The binder covers a mostly helical surface of a bacterial TfoX C-terminal domain-containing protein, where a patch of methionine, valine and alanine side chains lies beside an arginine and a lysine-bearing loop. The binder is a 117-residue nanobody, numbered sequentially along its chain rather than by an antibody scheme. All structures and binding outcomes here are computed predictions, not assay results.

Target sequence: MRNIGPVSRRWLAEVDVYDLADLKQVGVIGTYRMVCAVKGKKVSLNLLWALEGALQEIDCRDLSPECKAELKQLL

Starting binder: EVQLVESGGGLVQPGRSLTLSCAASGFLVRLHVMGWYRQAPGKQRELVAAILDSRTYYADSVKGRFTISRDNAKNSIYLQMNSLRPEDTALYYCAADEPGGGRMQYWGQGTQVTVSS

Co-folded model of the target and the binder:
């Protein structure tokens, strides 16, 4: 998946998210929250941005401030 | 007031089954990551299983033997524990994450499971 490095890929594997299809089925918000629960802490919001960028198939650095604000609202 | 109340613990023989229940009040279980944790004497508390929407997580040590489920109408979660082993002996806690995700914020008092001959 785009934007997802080796460490994040291991975290996602623990919550059964291996590819874009899995991410689409679970959703970005649900994936982020399950990772936080498994890790026992609130992980960096960079993961949330990376997941949304992966879903949209863009560089997560290109996410708009409005998109990021909406994601934080949905948490 | 938020409250989580576990039940269903007990003393059972190896190879037997138990079902743990956790009734929640003060919040909706469907809006949270809900989890079962356990803590054995001298060990750190560990996440055993978690559920959010239709997604589940299981620790490797219980995968295939334990099943977490949720009943939104009863505002409850359950842990079905099959093929119990002595190493499953622990105090089992129900927990819910904080709003927006992160640490588990709400905790029950725990229910003891003892697996022994």
């Amino acid at each position: 998946m785009r934007n997802i490095g080796p460490v994040s890929r291991r975290w996602l594997a623990e919550v059964d998210v291996y590819d874009l299809a899995d991410l689409k089925q679970v959703g970005v918000i649900g994936t982020y929250r399950m990772v936080c629960a498994v890790k026992g802490k609130k992980v960096s919001l960079n993961l949330l941005w990376a997941l949304e960028g992966a879903l949209q198939e863009i560089d997560c650095r290109d996410l708009s401030p409005e998109c990021k604000a909406e994601l934080k609202q949905l948490l | 007031e938020v409250q989580l109340v576990e039940s269903g613990g007990g003393l059972v023989q190896p190879g037997r089954s138990l079902t743990l229940s956790c009734a929640a009040s003060g919040f909706l279980v469907r809006l949270h990551v809900m989890g079962w944790y356990r803590q054995a004497p001298g060990k750190q508390r560990e996440l055993v299983a978690a559920i959010l929407d239709s997604r589940t997580y299981y620790a490797d040590s219980v995968k295939g033997r334990f099943t977490i489920s949720r009943d939104n109408a009863k505002n409850s979660i359950y842990l079905q524990m099959n093929s119990l082993r002595p190493e499953d002996t622990a105090l089992y806690y129900c927990a819910a994450d904080e709003p927006g995700g992160g640490r588990m914020q709400y905790w029950g008092q725990g229910t003891q499971v003892t697996v022994s001959s």

At the start, the binder's V33 in CDR1, L47 in the framework, and L52, R55 and Y57 in CDR2 rest on the nonpolar patch. Target R33 forms a hydrogen bond with the backbone of binder L31 and a salt bridge with D97 in CDR3. Each variant mutates the binder, starting from the best design so far, and is compared with that design.

Q: Is predicted binding lower or higher after L31->P and V33->I in CDR1?

A: Lower. The variant cannot be placed reliably on the target. Proline may distort the backbone that bonded to target R33, or isoleucine may crowd valine's place against target R33, M34 and A37, but the two effects cannot be separated.

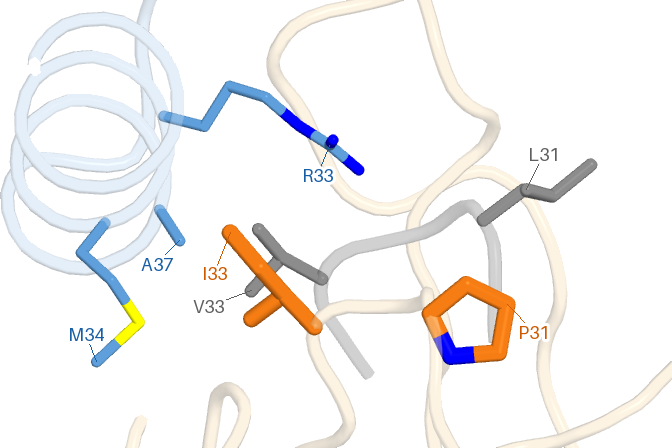
L31->P and V33->I, with old side chains in gray, new ones in orange, and target R33, M34 and A37 in blue. Throughout, dashed lines are the polar contacts of just the one model drawn; a bond that most other predictions lack is treated as absent in the text.

Q: Does G102->V in CDR3 leave predicted affinity intact?

A: No, it drops sharply. The glycine only grazes target C36, A37, K41 and K42, and valine yields no dependable model of the complex. The loop may need glycine's small size or flexibility.

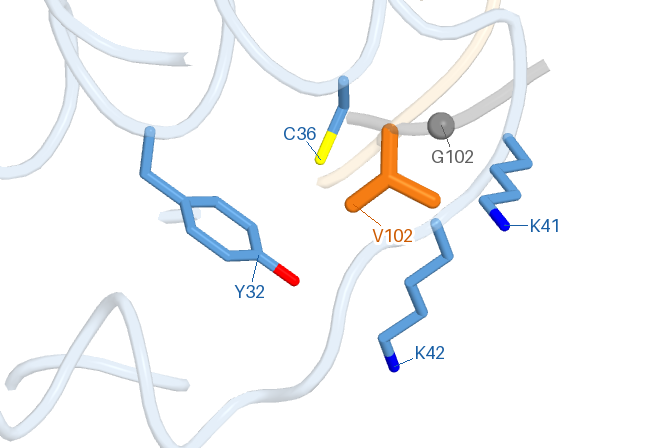
G102->V beside target Y32, C36, K41 and K42.

Q: Which direction does computed binding move with L31->Q in CDR1?

A: Upward, and the mutation is kept. The backbone bond to target R33 persists, and binder G100 gains a backbone hydrogen bond to target K42. Since position 31 binds through its backbone, its side chain probably faces water, which suits glutamine better than leucine.

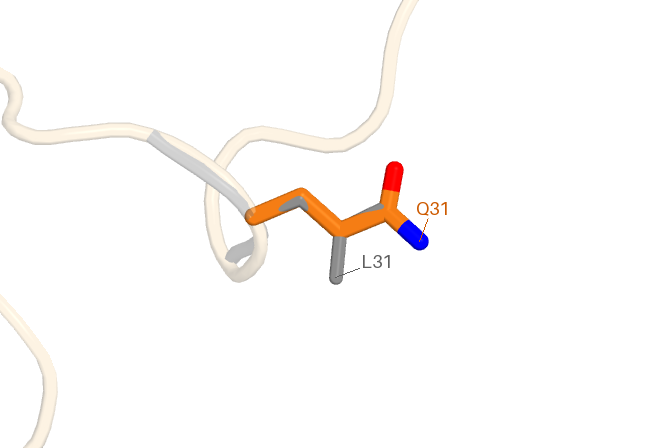
L31->Q, with no target residue close enough to draw.

Q: With binder Q31 in place, would G102->V strengthen the modelled grip on the target?

A: No, it weakens it greatly. Valine now presses against target K42, while binder G100 loses its bond to that lysine, suggesting a displaced loop. A new salt bridge from binder R55 to target D22 does not compensate.

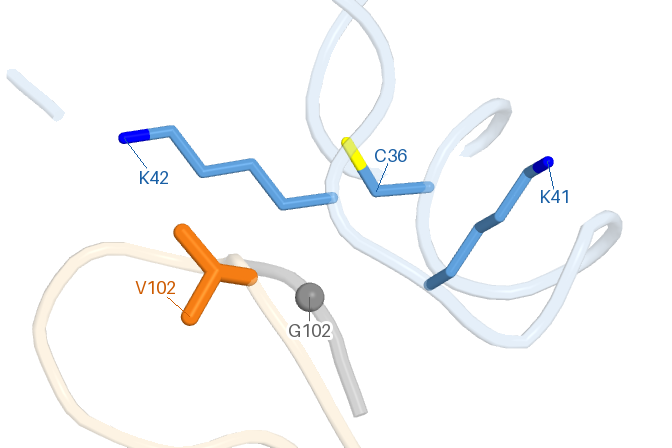
G102->V near target C36, K41 and K42.

Q: Is R55->A in CDR2, together with G100->S in CDR3, a predicted gain of affinity?

A: No, affinity is essentially unchanged, and the pair is set aside. Alanine keeps arginine's contact with target V26 and adds target M34, while serine loses glycine's bond to target K42. Binder Y57, P99 and G102 pick up contacts with target E14, R33 and K41, respectively, to no net benefit.

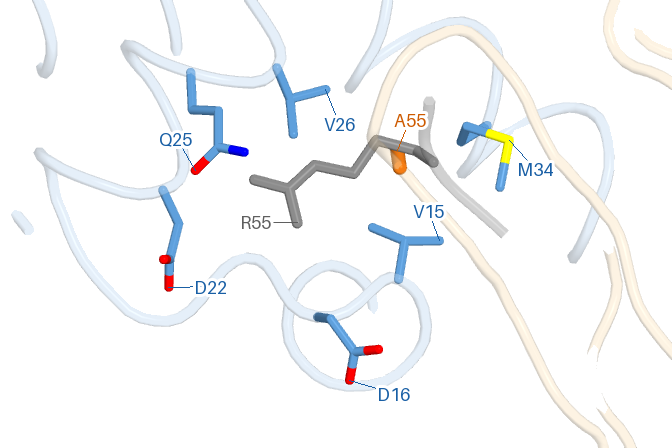
R55->A among target D16, D22, V26 and M34.

Q: Is predicted binding lower or higher after R55->A alone?

A: Higher, so it joins L31->Q in the best design so far. Both side chains lie against target V26, so the contacts do not explain the gain. A compact methyl group may suit this nonpolar spot better than a long, charged chain. The comparison also suggests that G100->S cancelled this benefit in the previous variant.

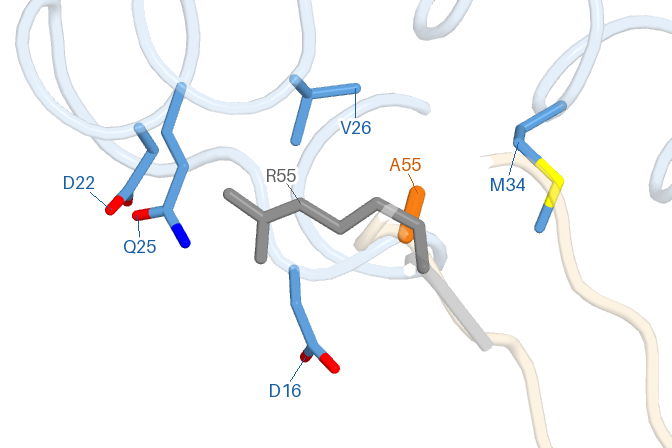
R55->A beside target D22, Q25, V26 and M34.

Q: Does Y57->N in CDR2 leave computed affinity intact?

A: No, it falls steeply. Asparagine trades tyrosine's packing against target V38 for a hydrogen bond to the backbone of target E14, and binder Y37 gains one to the backbone of target A37. These bonds apparently cannot replace a ring covering nonpolar surface.

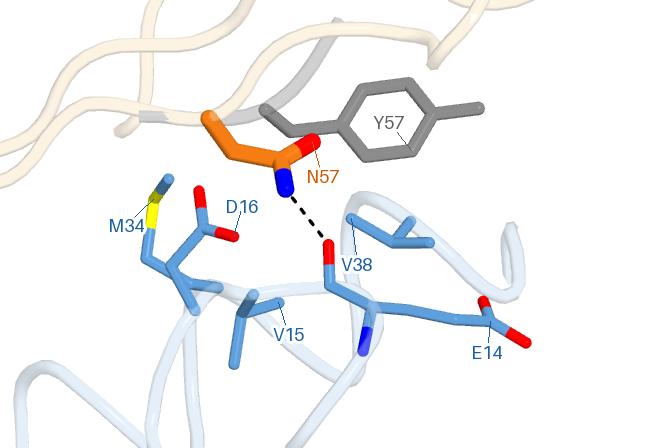
Y57->N near target E14, M34 and V38.

Q: Which direction does predicted binding move with G102->I in CDR3?

A: Downward. Isoleucine leans on target C36, K41 and K42, which glycine only brushed, but binder V33 loses contact with target A37. Bulk here may shift the binder away from the central patch.

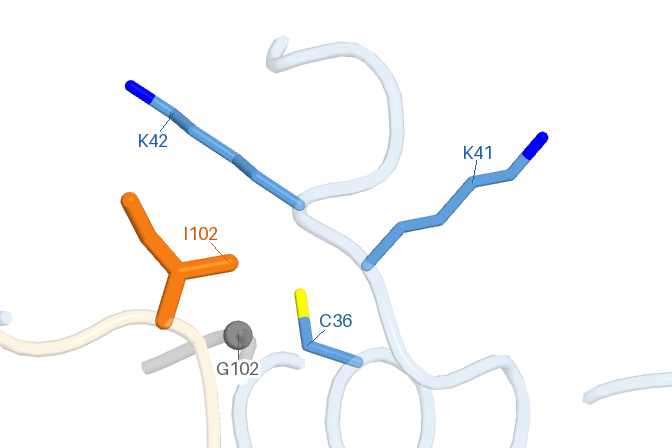
G102->I alongside target C36, K41 and K42.

Q: Would Q31->D in CDR1 strengthen the modelled grip?

A: No, binding stays roughly where it was, and glutamine remains. The backbone bond to target R33 survives, consistent with an exposed position that accepts either polar side chain.

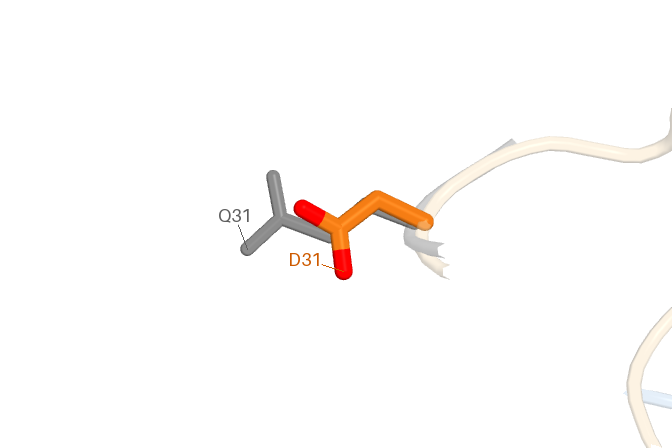
Q31->D, with no target residue within drawing distance.

Q: Is D97->E in CDR3 predicted to be a gain-of-affinity mutation?

A: No, it greatly reduces affinity. Both acids form a salt bridge with target R33, so the contacts leave the loss unexplained. Glutamate's extra methylene may strain a pairing that fits aspartate.

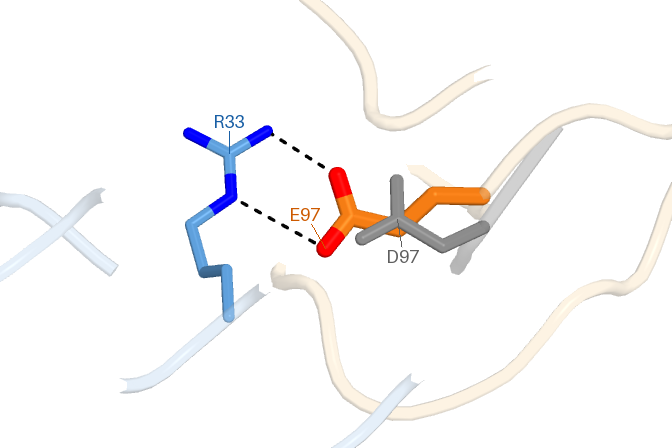
D97->E next to target R33.

Q: Is computed binding lower or higher after Y57->R in CDR2?

A: Much lower. Arginine lies along target E14 and hydrogen-bonds to its backbone, but gives up target V38. Asparagine lost the same contact, which points to tyrosine's packing as the important feature.

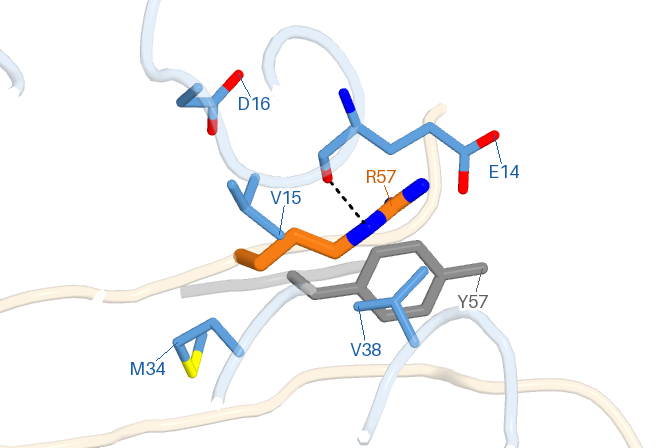
Y57->R near target E14, M34 and V38.

Q: Does V33->D in CDR1 leave predicted affinity intact?

A: No, it plunges, and no trustworthy binding arrangement emerges. Valine sat against target R33, M34 and A37. Burying a carboxylate there probably costs more than the nearby arginine can repay.

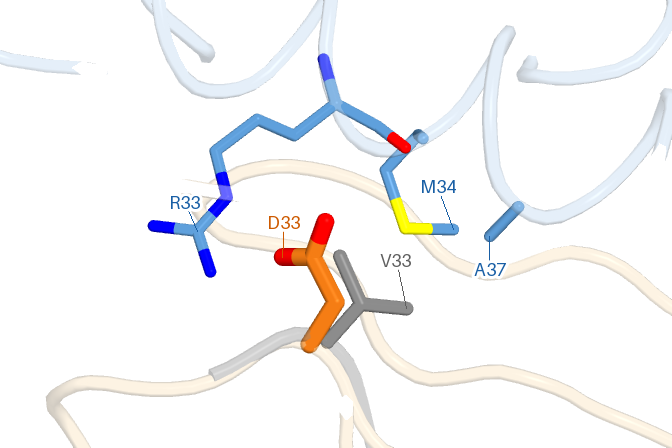
V33->D laid onto the earlier design's pose, with target R33, M34 and A37.

Q: Which direction does modelled binding move with H32->W in CDR1?

A: Sharply downward. Neither ring makes much contact with target R33, so the effect looks indirect. Binder D97 swaps its salt bridge with that arginine for a backbone hydrogen bond, and binder V33 parts from target A37. New packing between binder P99 and target R33 does not make up the difference.

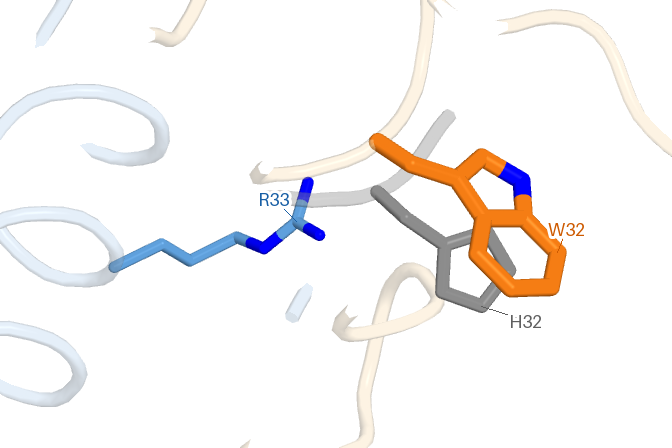
H32->W beside target R33.

Q: Would A50->M in CDR2 strengthen the predicted grip?

A: No, it weakens it. Alanine only skims target M34, whereas methionine reaches target A37 and V38. The added contacts do not account for a loss, though the longer chain may crowd the interface.

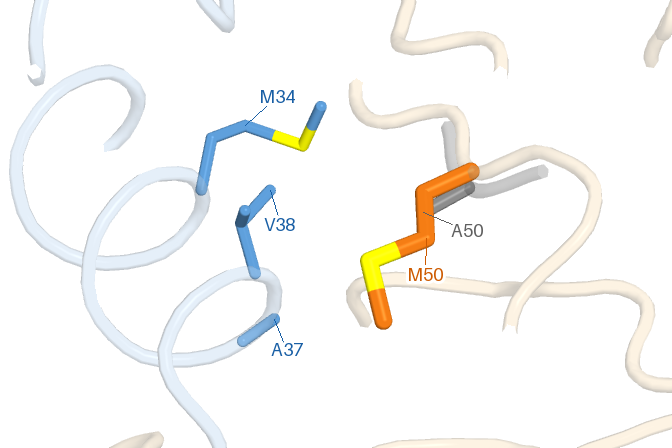
A50->M near target M34, A37 and V38.

Q: Do S54->T and T56->I in CDR2 bring a predicted gain of affinity?

A: Yes, affinity improves, and both are carried forward. Previously these positions hardly engaged the target. Now binder T54 rests against target Q25, and binder I56 forms a backbone-to-backbone hydrogen bond with target V15. Binder D53 also bonds to target Q25, and binder A50 settles against target M34. The loop seems to seat more closely, though neither mutation can be credited alone.

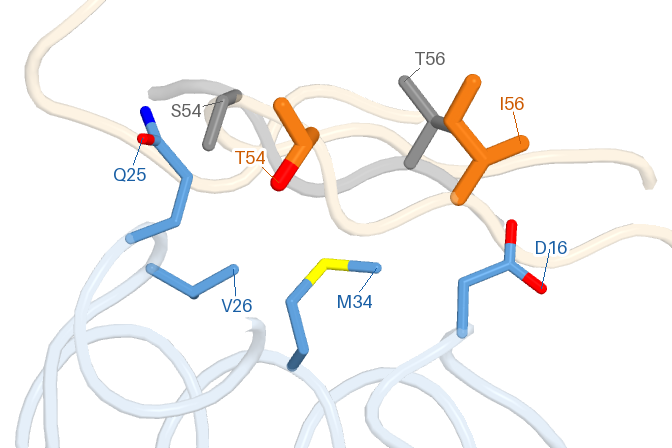
S54->T and T56->I with target D16, Q25, V26 and M34.

Q: Is computed binding lower or higher after D53->S and I56->R in CDR2?

A: Neither; it is essentially the same, and the pair is not kept. The hydrogen bonds to target Q25 and V15 disappear, while binder G102 gains a backbone bond with target K41. Either this compensates, or the lost bonds contribute little.

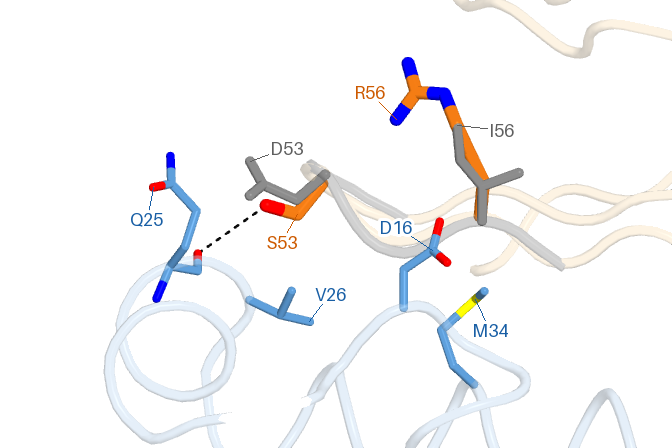
D53->S and I56->R with target D16, Q25, V26 and M34.

Q: Do A55->G and I56->T in CDR2 leave predicted affinity intact?

A: No, it drops. Glycine lacks the methyl that lay against target V26 and M34, and the restored threonine loses the backbone bond to target V15. Binder D53 and T54 lose their hold on target Q25, although binder G100 bonds to target K42. CDR2 appears to loosen, through either mutation or both.

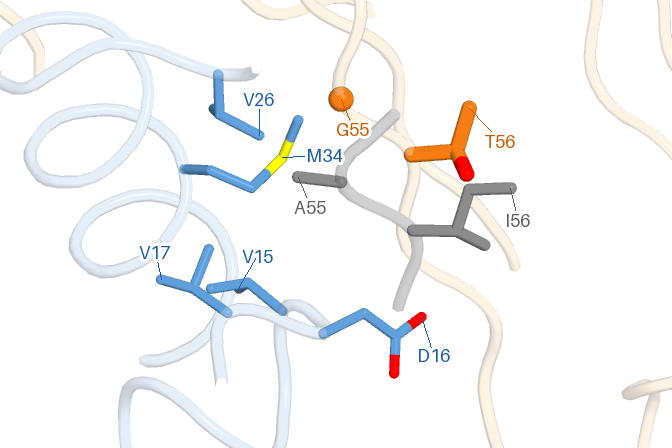
A55->G and I56->T with target V15, D16, V26 and M34.

The best design overall carries L31->Q, S54->T, R55->A and T56->I. Its interface is modelled with confidence, and it is predicted to bind far better than the start.

Final binder: EVQLVESGGGLVQPGRSLTLSCAASGFLVRQHVMGWYRQAPGKQRELVAAILDTAIYYADSVKGRFTISRDNAKNSIYLQMNSLRPEDTALYYCAADEPGGGRMQYWGQGTQVTVSS

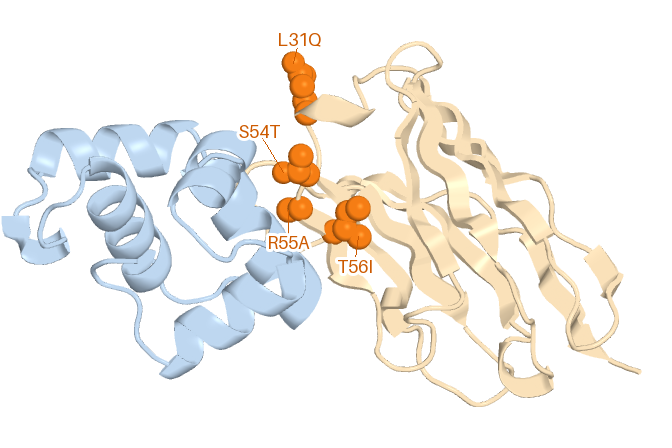
The whole final complex, with the target pale blue, the binder pale orange and the side chains that differ from the start as orange spheres.

For this target, the predictions favor closely fitted nonpolar cover over its V26, M34 and V38. The binder supplies this with valine at 33, leucines at 47 and 52, small alanines at 50 and 55, and a tyrosine ring at 57. Target R33 is best met by the short aspartate at binder position 97 and the backbone at 31, where a polar side chain is preferred. Binder T54 and I56 are favored as a pair, extending contact to target Q25 and V15.

The predictions argue against putting charge at binder position 33, bulk at 32 or 50, a longer acid at 97, or a branched side chain in place of glycine at 102. They also disfavor trading the ring at 57 for a hydrogen bond. On this surface, preserving the central packing and the salt bridge appears to matter more than adding contacts.